# Tuning a nanobody against a GbsR/MarR family regulator

The target's only tryptophan sits on a helix near its C-terminus, at a site built mostly from helices and lined with hydrophobic and charged side chains. The protein is a GbsR/MarR family transcriptional regulator from Devosiaceae, and the binder is a nanobody. All structures and binding effects here were computed, not measured.

Target sequence: MNDAADKFIEKMGLVSQGEGGPRIAGRIFGLMIVEGRAFSLQEIAERLEISKASASTNARLLANRGVLRLTSRKGVRQDFYELVPDPYRQMIQTVSEGMASIATEIAEAEADFPEDESGAKTRVRELVAFYRETADVFAAWAAKSQPGSKPR

Starting nanobody: QVQLQESGGGLVQAGGSLRLSCAASGSFSSLYLMGWYRQAPGKEREFVAGILSTGTILYADSVKGRFTISRDNAKNTVYLQMNSLKPEDTAVYYCAVLDFPRFGLFAQGVVIRAYWGQGTQVTVSS

Co-folded model of the target and the binder:
């Protein structure tokens, strides 16, 4: 690992902290960017000088966000993690889909509420609207894909 | 503490134009969207257009090419130029701010604060 790559990895750790996430998640992302290949949890742990448990927790966090994906290799017991193509768009799309899914679940529950003086059905309906309206923004954001349209 | 002040709605014939504005006051996170939703009678409120604090501009497919959103950062004001208006554009238009105090590749969870204006009626006659 060269000096510029090491500095980038540590900078991504600080970016993660600034977003309210774990420093290690940012360092794993930085490692994947500079190396451009799949890594086992053992390799991540060795390269970043962290425990395998920490590597596992943080790699799963990134996978749940749609940033990493789990792969396997023939003849190797270990699972490997790699970057998805276009991880920022994939993360935004994952958030959009999650909010739309929550909206659907809450809408199903809302159908069972009576219209009454308590106002509960109205508040639940408003919650459904919030998730749908928000999912729409993230869907529009995920669809944006042209060069020069990237946030920075 | 966030306040949104909308203006510019009205009645216009099909093919005409209107310009909406919304001034925002208050403090936001480093990442937020200012923009517009609309709600026609009997329909759910739908996203129209927005500008992220990063400068990225978003449009709903139904208005793409006809509507233009812009921002005056000094006044913290967004504008929606609506051209080639159709009767189907008739709705109450709401200015909105979606503030994202926790969002990103690494954040555990997404936190969103939504702020809404009072709405301004746009009516497009055929």
């Amino acid at each position: 690992m060269n000096d510029a790559a090491d500095k980038f990895i540590e900078k991504m750790g600080l970016v993660s902290q600034g977003e309210g996430g774990p420093r290690i998640a940012g360092r794993i992302f930085g490692l994947m960017i500079v190396e451009g290949r799949a890594f086992s949890l053992q390799e991540i742990a060795e390269r970043l000088e962290i425990s395998k448990a920490s590597a596992s927790t943080n790699a799963r966090l990134l996978a749940n966000r749609g940033v990493l994906r789990l792969t396997s290799r023939k003849g190797v017991r270990q699972d490997f993690y790699e970057l998805v193509p276009d991880p920022y768009r994939q993360m935004i799309q994952t958030v959009s889909e999650g909010m739309a899914s929550i909206a659907t679940e809450i809408a199903e529950a809302e159908a069972d509420f009576p219209e009454d003086e308590s106002g509960a059905k109205t508040r639940v309906r408003e919650l459904v609207a919030f998730y749908r309206e928000t999912a729409d923004v993230f869907a529009a954001w995920a669809a944006k894909s042209q060069p020069g349209s990237k946030p920075r | 503490q966030v306040q949104l002040q909308e203006s510019g709605g009205g009645l216009v014939q099909a093919g005409g134009s209107l310009r909406l504005s919304c001034a925002a006051s208050g403090s936001f996170s480093s990442l937020y969207l200012m923009g517009w939703y609309r709600q026609a009678p009997g329909k759910e409120r739908e996203f129209v257009a927005g500008i992220l604090s990063t400068g990225t501009i978003l449009y709903a497919d139904s208005v793409k090419g006809r509507f233009t959103i812009s921002r005056d950062n000094a006044k913290n004001t967004v504008y929606l130029q609506m051209n080639s208006l159709k009767p189907e554009d008739t709705a109450v238009y709401y200015c909105a701010v979606l503030d994202f105090p926790r969002f990103g590749l690494f954040a555990q969870g997404v936190v969103i604060r939504a702020y809404w204006g009072q709405g301004t009626q746009v009516t497009v006659s055929s």

Numbering runs sequentially along each chain and follows no antibody scheme. In the starting model, the nanobody's CDR1 and CDR2 touched that tryptophan, W141, while its framework lay against the same helix at R132, E133 and V137. CDR3 reached across several helices, with F106 nestled among the target's M12, V15, S16, A25, G26, F29 and L62. Each mutant was built on the best design so far.

## L98V

With L98V, the binder was predicted to rank far below the starting design. L98 in CDR3 had rested against the target's V137, whereas valine made no steady contact. The binder's V110 also came away from the target's V95 and M99. Valine is shorter and branches next to the backbone, so it probably could not fill the same space. Leucine stayed.

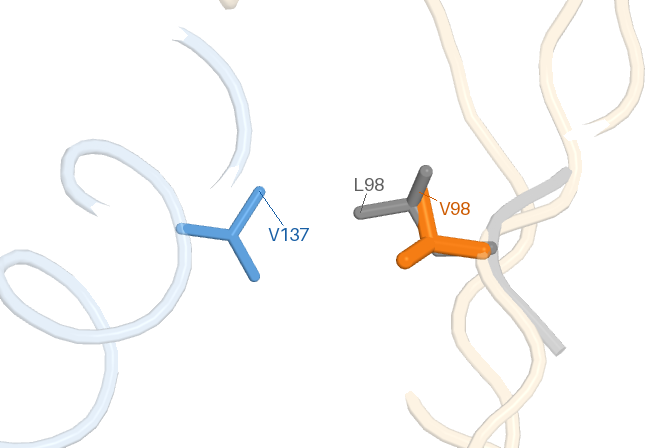
L98V beside the target's V137, with the old side chain in gray, the new one in orange and target residues in blue. Only one of the repeated predictions is pictured each time, with dashes for its possible hydrogen bonds; the discussion ignores those that don't recur across predictions.

## L105M and V110I

Putting L105M and V110I into CDR3 raised predicted affinity. L105 had made a backbone hydrogen bond to the target's E19 and packed against F29, Y88 and M91. Methionine kept all of that, reached V67 and added a backbone hydrogen bond to R65. At binder position 110, isoleucine held on to the target's V95 but lost M99.

A flexible, unbranched methionine may follow this hydrophobic surface better than leucine, although the two mutations were not separated here. Both were carried forward.

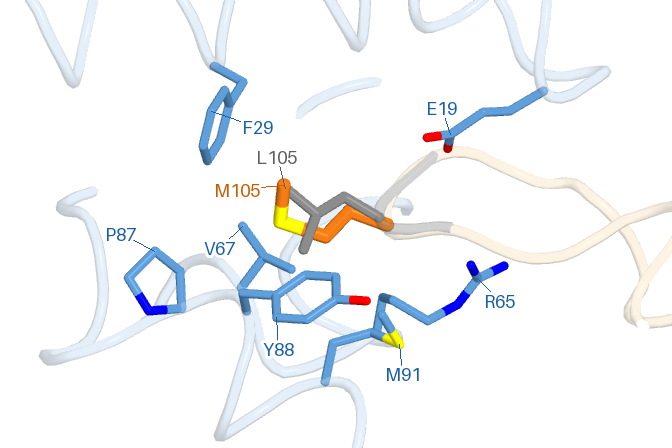
L105M among the target's E19, F29, R65, V67, P87, Y88 and M91.

## M105P and V111I

Compared with the best design so far, M105P plus V111I was predicted to reduce affinity. Proline retained only the contact with the target's Y88, giving up F29, V67, M91 and both backbone hydrogen bonds. Neither valine nor isoleucine at binder position 111 touched the target steadily. Proline has little reach and no backbone NH to donate, which made it the likelier culprit. The pair was dropped.

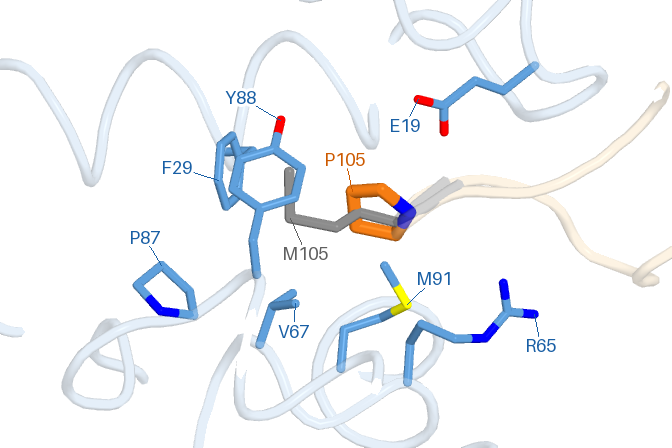
M105P with the target's E19, F29, R65, V67, P87, Y88 and M91.

## I57R and F100Y

Swapping in I57R and F100Y gave a much weaker binder in the model. The contacts hardly explained it: position 57 in CDR2 only grazed the target's K144 either way, and position 100 in CDR3 still packed against F138. An arginine near a lysine could be repulsive, and a tyrosine hydroxyl is costly to bury without a partner, but both are guesses. Neither mutation was kept.

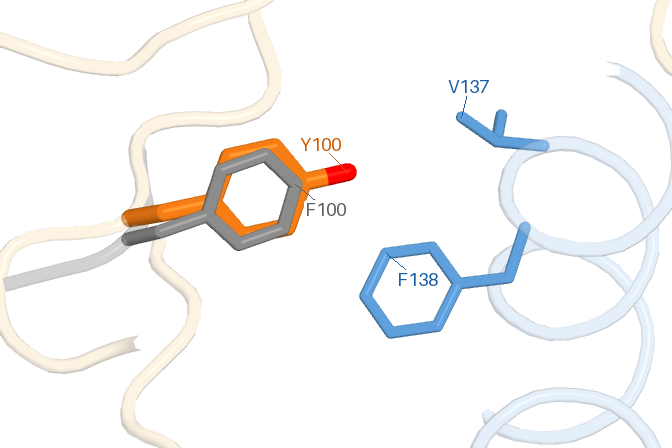
F100Y next to the target's V137 and F138.

## I57W and G104V

With I57W and G104V, the binder likely ranked below the best design so far. The tryptophan reached P151 in the target's tail, where isoleucine had merely brushed K144. In CDR3, valine packed against the target's E19 but lost the backbone hydrogen bond that G104 had made to R65.

The loop's other contacts shifted too. R102 and A107 gained the target's E19 and G20, respectively, while F106 lost V15 and Q108 lost P22 and L61. Glycine may allow a loop shape that valine resists, though I57W could have contributed. Both were discarded.

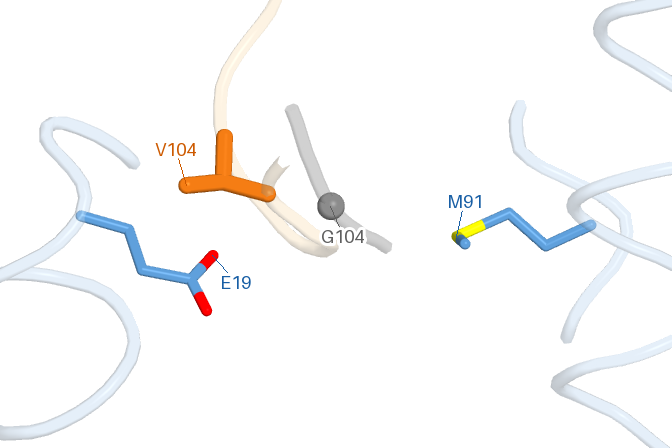
G104V near the target's E19 and M91.

## F106T

When F106T went into CDR3, predicted affinity fell sharply. Phenylalanine had filled the pocket around the target's M12, A25, G26, F29 and L62, with its backbone bonded to E19. The mutant could not be placed on the target with confidence, so its contacts were unknown. A small, polar threonine would presumably leave that pocket mostly empty, which suggests the ring was an anchor. F106 was retained.

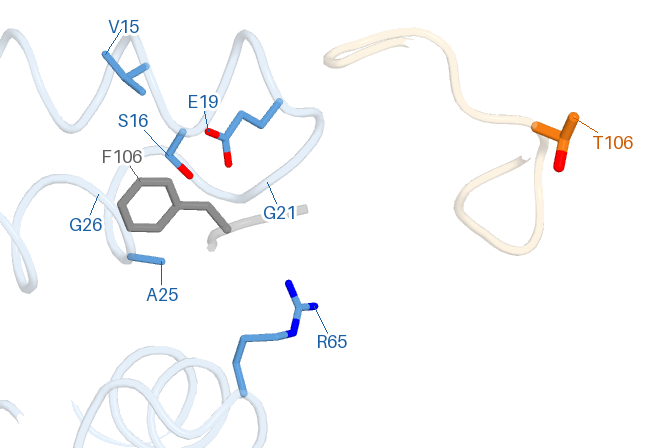
F106T laid onto the earlier design's pose, with the target's V15, S16, E19, G21, A25, G26 and R65.

## F28L and A114R

F28L with A114R was predicted to enhance affinity over the best design so far. Position 28 in CDR1 had no steady target contact before or after. A114 in CDR3 had none either, but arginine packed against the target's F130 and formed a salt bridge with E133. The binder's W116 lost its contact with E133, and M105 lost its hydrogen bond to R65.

Arginine suits such a spot, since its long stem can lie against a ring while its tip meets a carboxylate. That is a plausible source of the gain, but F28L cannot be ruled out. Both were carried forward.

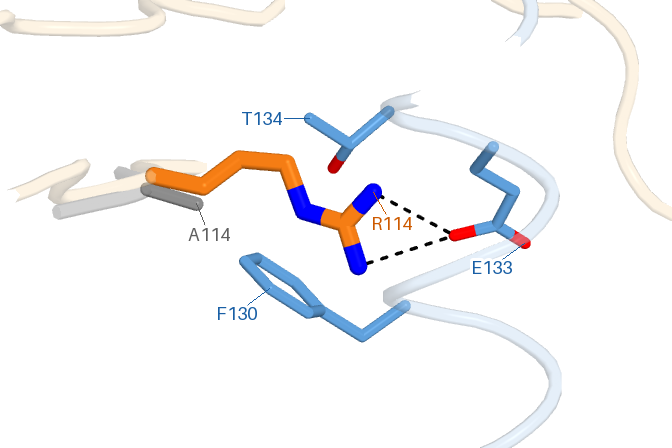
A114R with the target's F130, E133 and T134.

## R102S and M105L

Swapping R102S and M105L into CDR3 left a weaker predicted binder. Position 102 only skimmed the target's E19 as either arginine or serine. Restoring leucine at 105 preserved the E19 hydrogen bond and the packing on F29, Y88 and M91, but gave up V67 and P87, both of which methionine touched in this background. This fitted the idea that methionine's reach helps, although removing a positive charge near E19 might also have hurt. The pair was set aside.

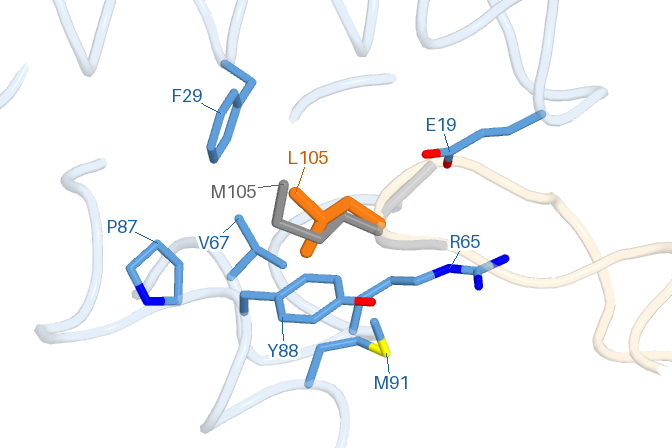
M105L among the target's E19, F29, R65, V67, P87, Y88 and M91.

## L58R and L98F

With L58R and L98F, the model placed the binder well below the best design so far. L58 in CDR2 had covered the target's A140, W141 and K144, and arginine kept only A140. F98 touched the target's E133 as well as V137, but the framework's Y37 lost its hydrogen bond to E133 and F47 lost V137. The binder's M105 also left M91.

New contacts from the binder's L33, I57 and F100 did not compensate. The charge may have been unwelcome beside K144, or the ring at 98 may have crowded the helix. Neither mutation survived.

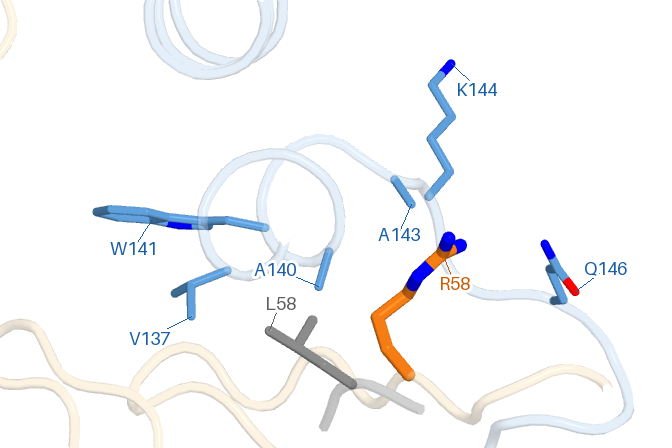
L58R with the target's V137, A140, W141, A143, K144 and Q146.

## L58F and I112L

When L58F and I112L were introduced, predicted affinity held about level. F58 covered the target's A140, W141 and K144 as leucine had, and position 112 in CDR3 still met F138. The binder gained contacts from L33 to V137 and from T56 and I57 to K144. It lost Y37's hydrogen bond, F47's packing on V137 and E44's salt bridge with R132.

Both positions seemed to tolerate another hydrophobic residue, though opposing effects could have cancelled. The best design so far was unchanged.

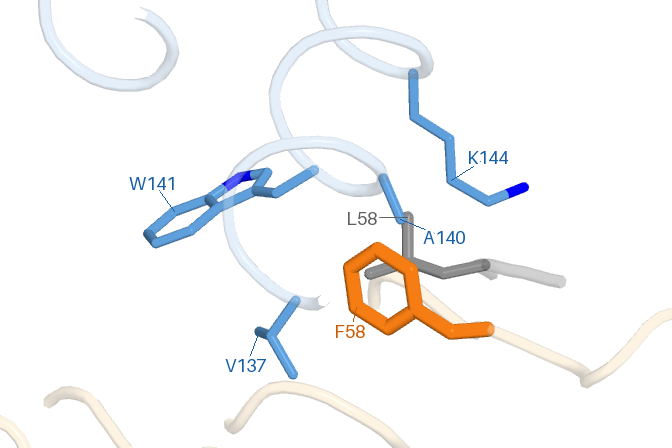
L58F against the target's V137, A140, W141 and K144.

## L98N and R114K

Relative to the best design so far, L98N with R114K was expected to lower affinity. Lysine reproduced arginine's packing on the target's F130 and its salt bridge with E133. Asparagine, however, scarcely reached V137, and the binder's Y37 again lost its hydrogen bond. A polar amide is a poor partner for valine, so suspicion fell mainly on L98N, without proof. Both were dropped.

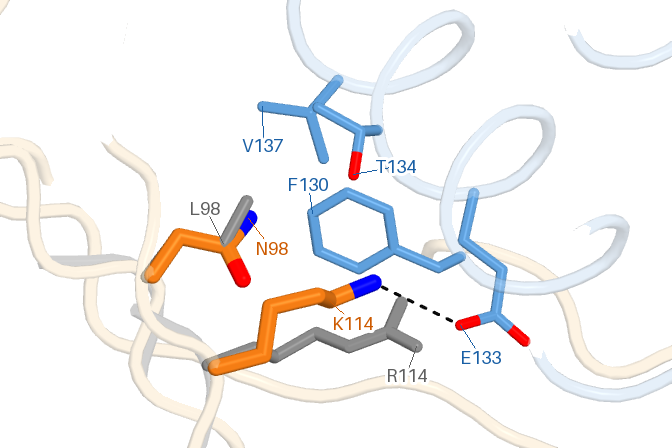
R114K and L98N with the target's F130, E133, T134 and V137.

## L52I

Swapping in L52I left predicted binding much like that of the best design so far. Both isomers packed against the target's W141 from CDR2, so the exact branching apparently mattered little. Elsewhere, the binder's I110 picked up R65 and L58 lost A140. Leucine was kept.

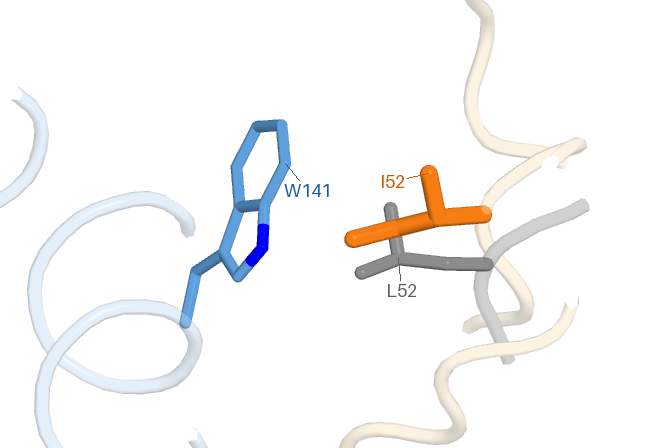
L52I beside the target's W141.

## F103Q and R114W

With F103Q and R114W, the binder was computed to rank far below the best design so far. F103 in CDR3 had packed against the target's M91, F138 and W141. Glutamine lost all three and only grazed E19 and Y88. W114 lay against the target's F130 and E133 and hydrogen-bonded to T134, but could not form the salt bridge.

The binder's G104 also lost its bond to R65, although M105 gained one. Losing an aromatic contact and a charge pair together probably explained the drop, in unknown proportions. The mutant was discarded.

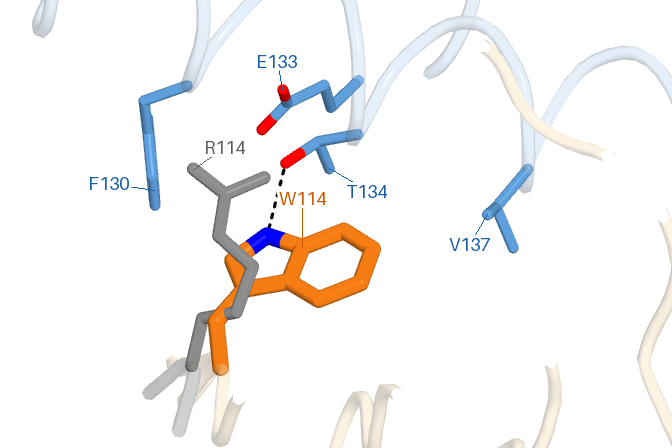
R114W with the target's F130, E133, T134 and V137.

## G109P

Putting G109P into CDR3 increased predicted affinity. Glycine had only brushed the target's R65, and proline made no steady contact. The binder's I110 gained R65 while Q108 lost P22, a trade that did not obviously account for the result. Proline restricts the backbone, so it may have steadied the loop in a shape suited to the site. It was carried forward.

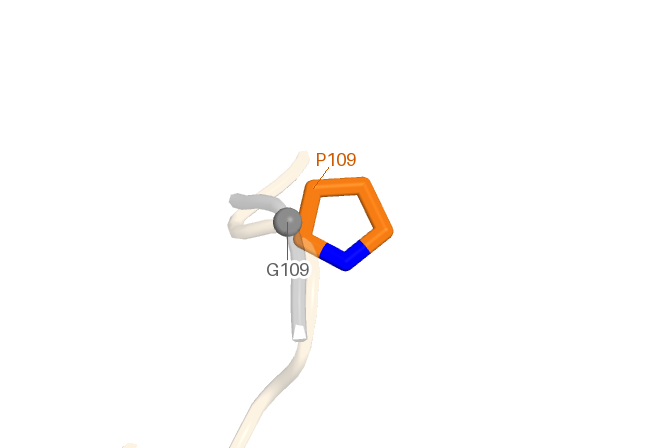
G109P, with no target residue close enough to be drawn.

## M105P

M105P alone was predicted to weaken affinity relative to the best design so far. Proline touched the target's V67 and Y88 but lost F29, P87, M91 and the hydrogen bond to E19. The binder's Q108 also lost a backbone hydrogen bond with G20. With no second mutation involved, the cost belonged to proline, probably because this position needs both reach and a free backbone NH. Methionine stayed.

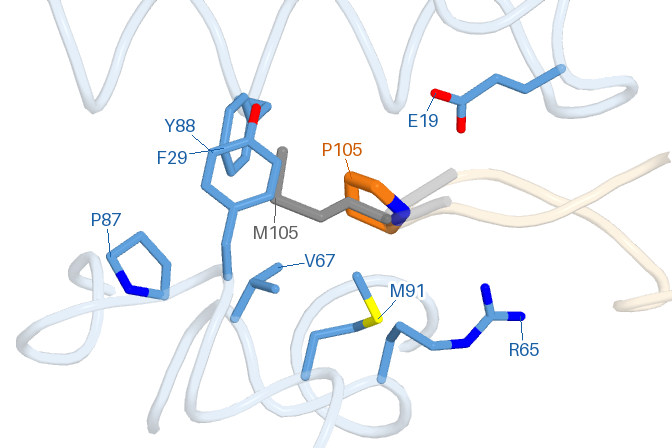
The single mutation M105P with the target's E19, F29, R65, V67, P87, Y88 and M91.

## M105P and R114A

Swapping in M105P and R114A produced a weaker binder in the model. P105 kept only the target's Y88, while A114 still touched F130 but lost E133 and the salt bridge. The binder's F100 also lost W141, and Q108 lost G20. Since M105P was already unfavorable alone, this said little about arginine's own contribution. Neither was kept.

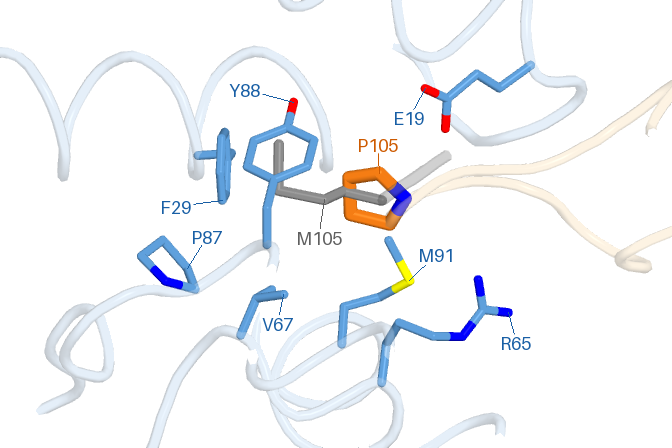
M105P, from the mutant also carrying R114A, with the target's E19, F29, R65, V67, P87, Y88 and M91.

## What this target wants from a binder

The best design overall carried F28L, L105M, G109P, V110I and A114R. It was predicted to bind far better than the start, with a confidently modelled interface.

Final nanobody: QVQLQESGGGLVQAGGSLRLSCAASGSLSSLYLMGWYRQAPGKEREFVAGILSTGTILYADSVKGRFTISRDNAKNTVYLQMNSLKPEDTAVYYCAVLDFPRFGMFAQPIVIRRYWGQGTQVTVSS

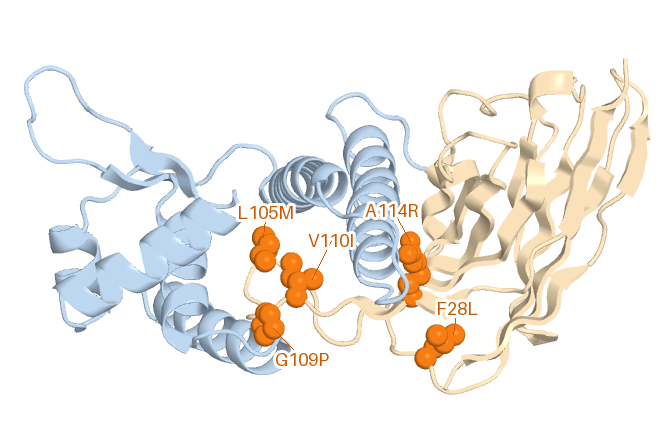
The final complex, with the target in pale blue, the binder in pale orange and the side chains that differ from the start as orange spheres.

The predictions favored an interface carried largely by hydrophobic CDR3 residues. The clearest preferences, from single mutations, were for F106 in the pocket by the target's F29, L98 against V137, methionine over proline at 105, and proline over glycine at 109. Paired mutations also pointed to F103 against the target's M91, F138 and W141, glycine at 104 by R65, and a long, positively charged residue at 114 to meet F130 and E133. Binder positions 52, 58 and 112 appeared to accept similar hydrophobic replacements.

The predictions argued against shrinking the side chains at 98 and 106 or putting proline at 105. Less directly, they disfavored polar or charged residues at 58, 98 and 103, and a bulky ring at 98.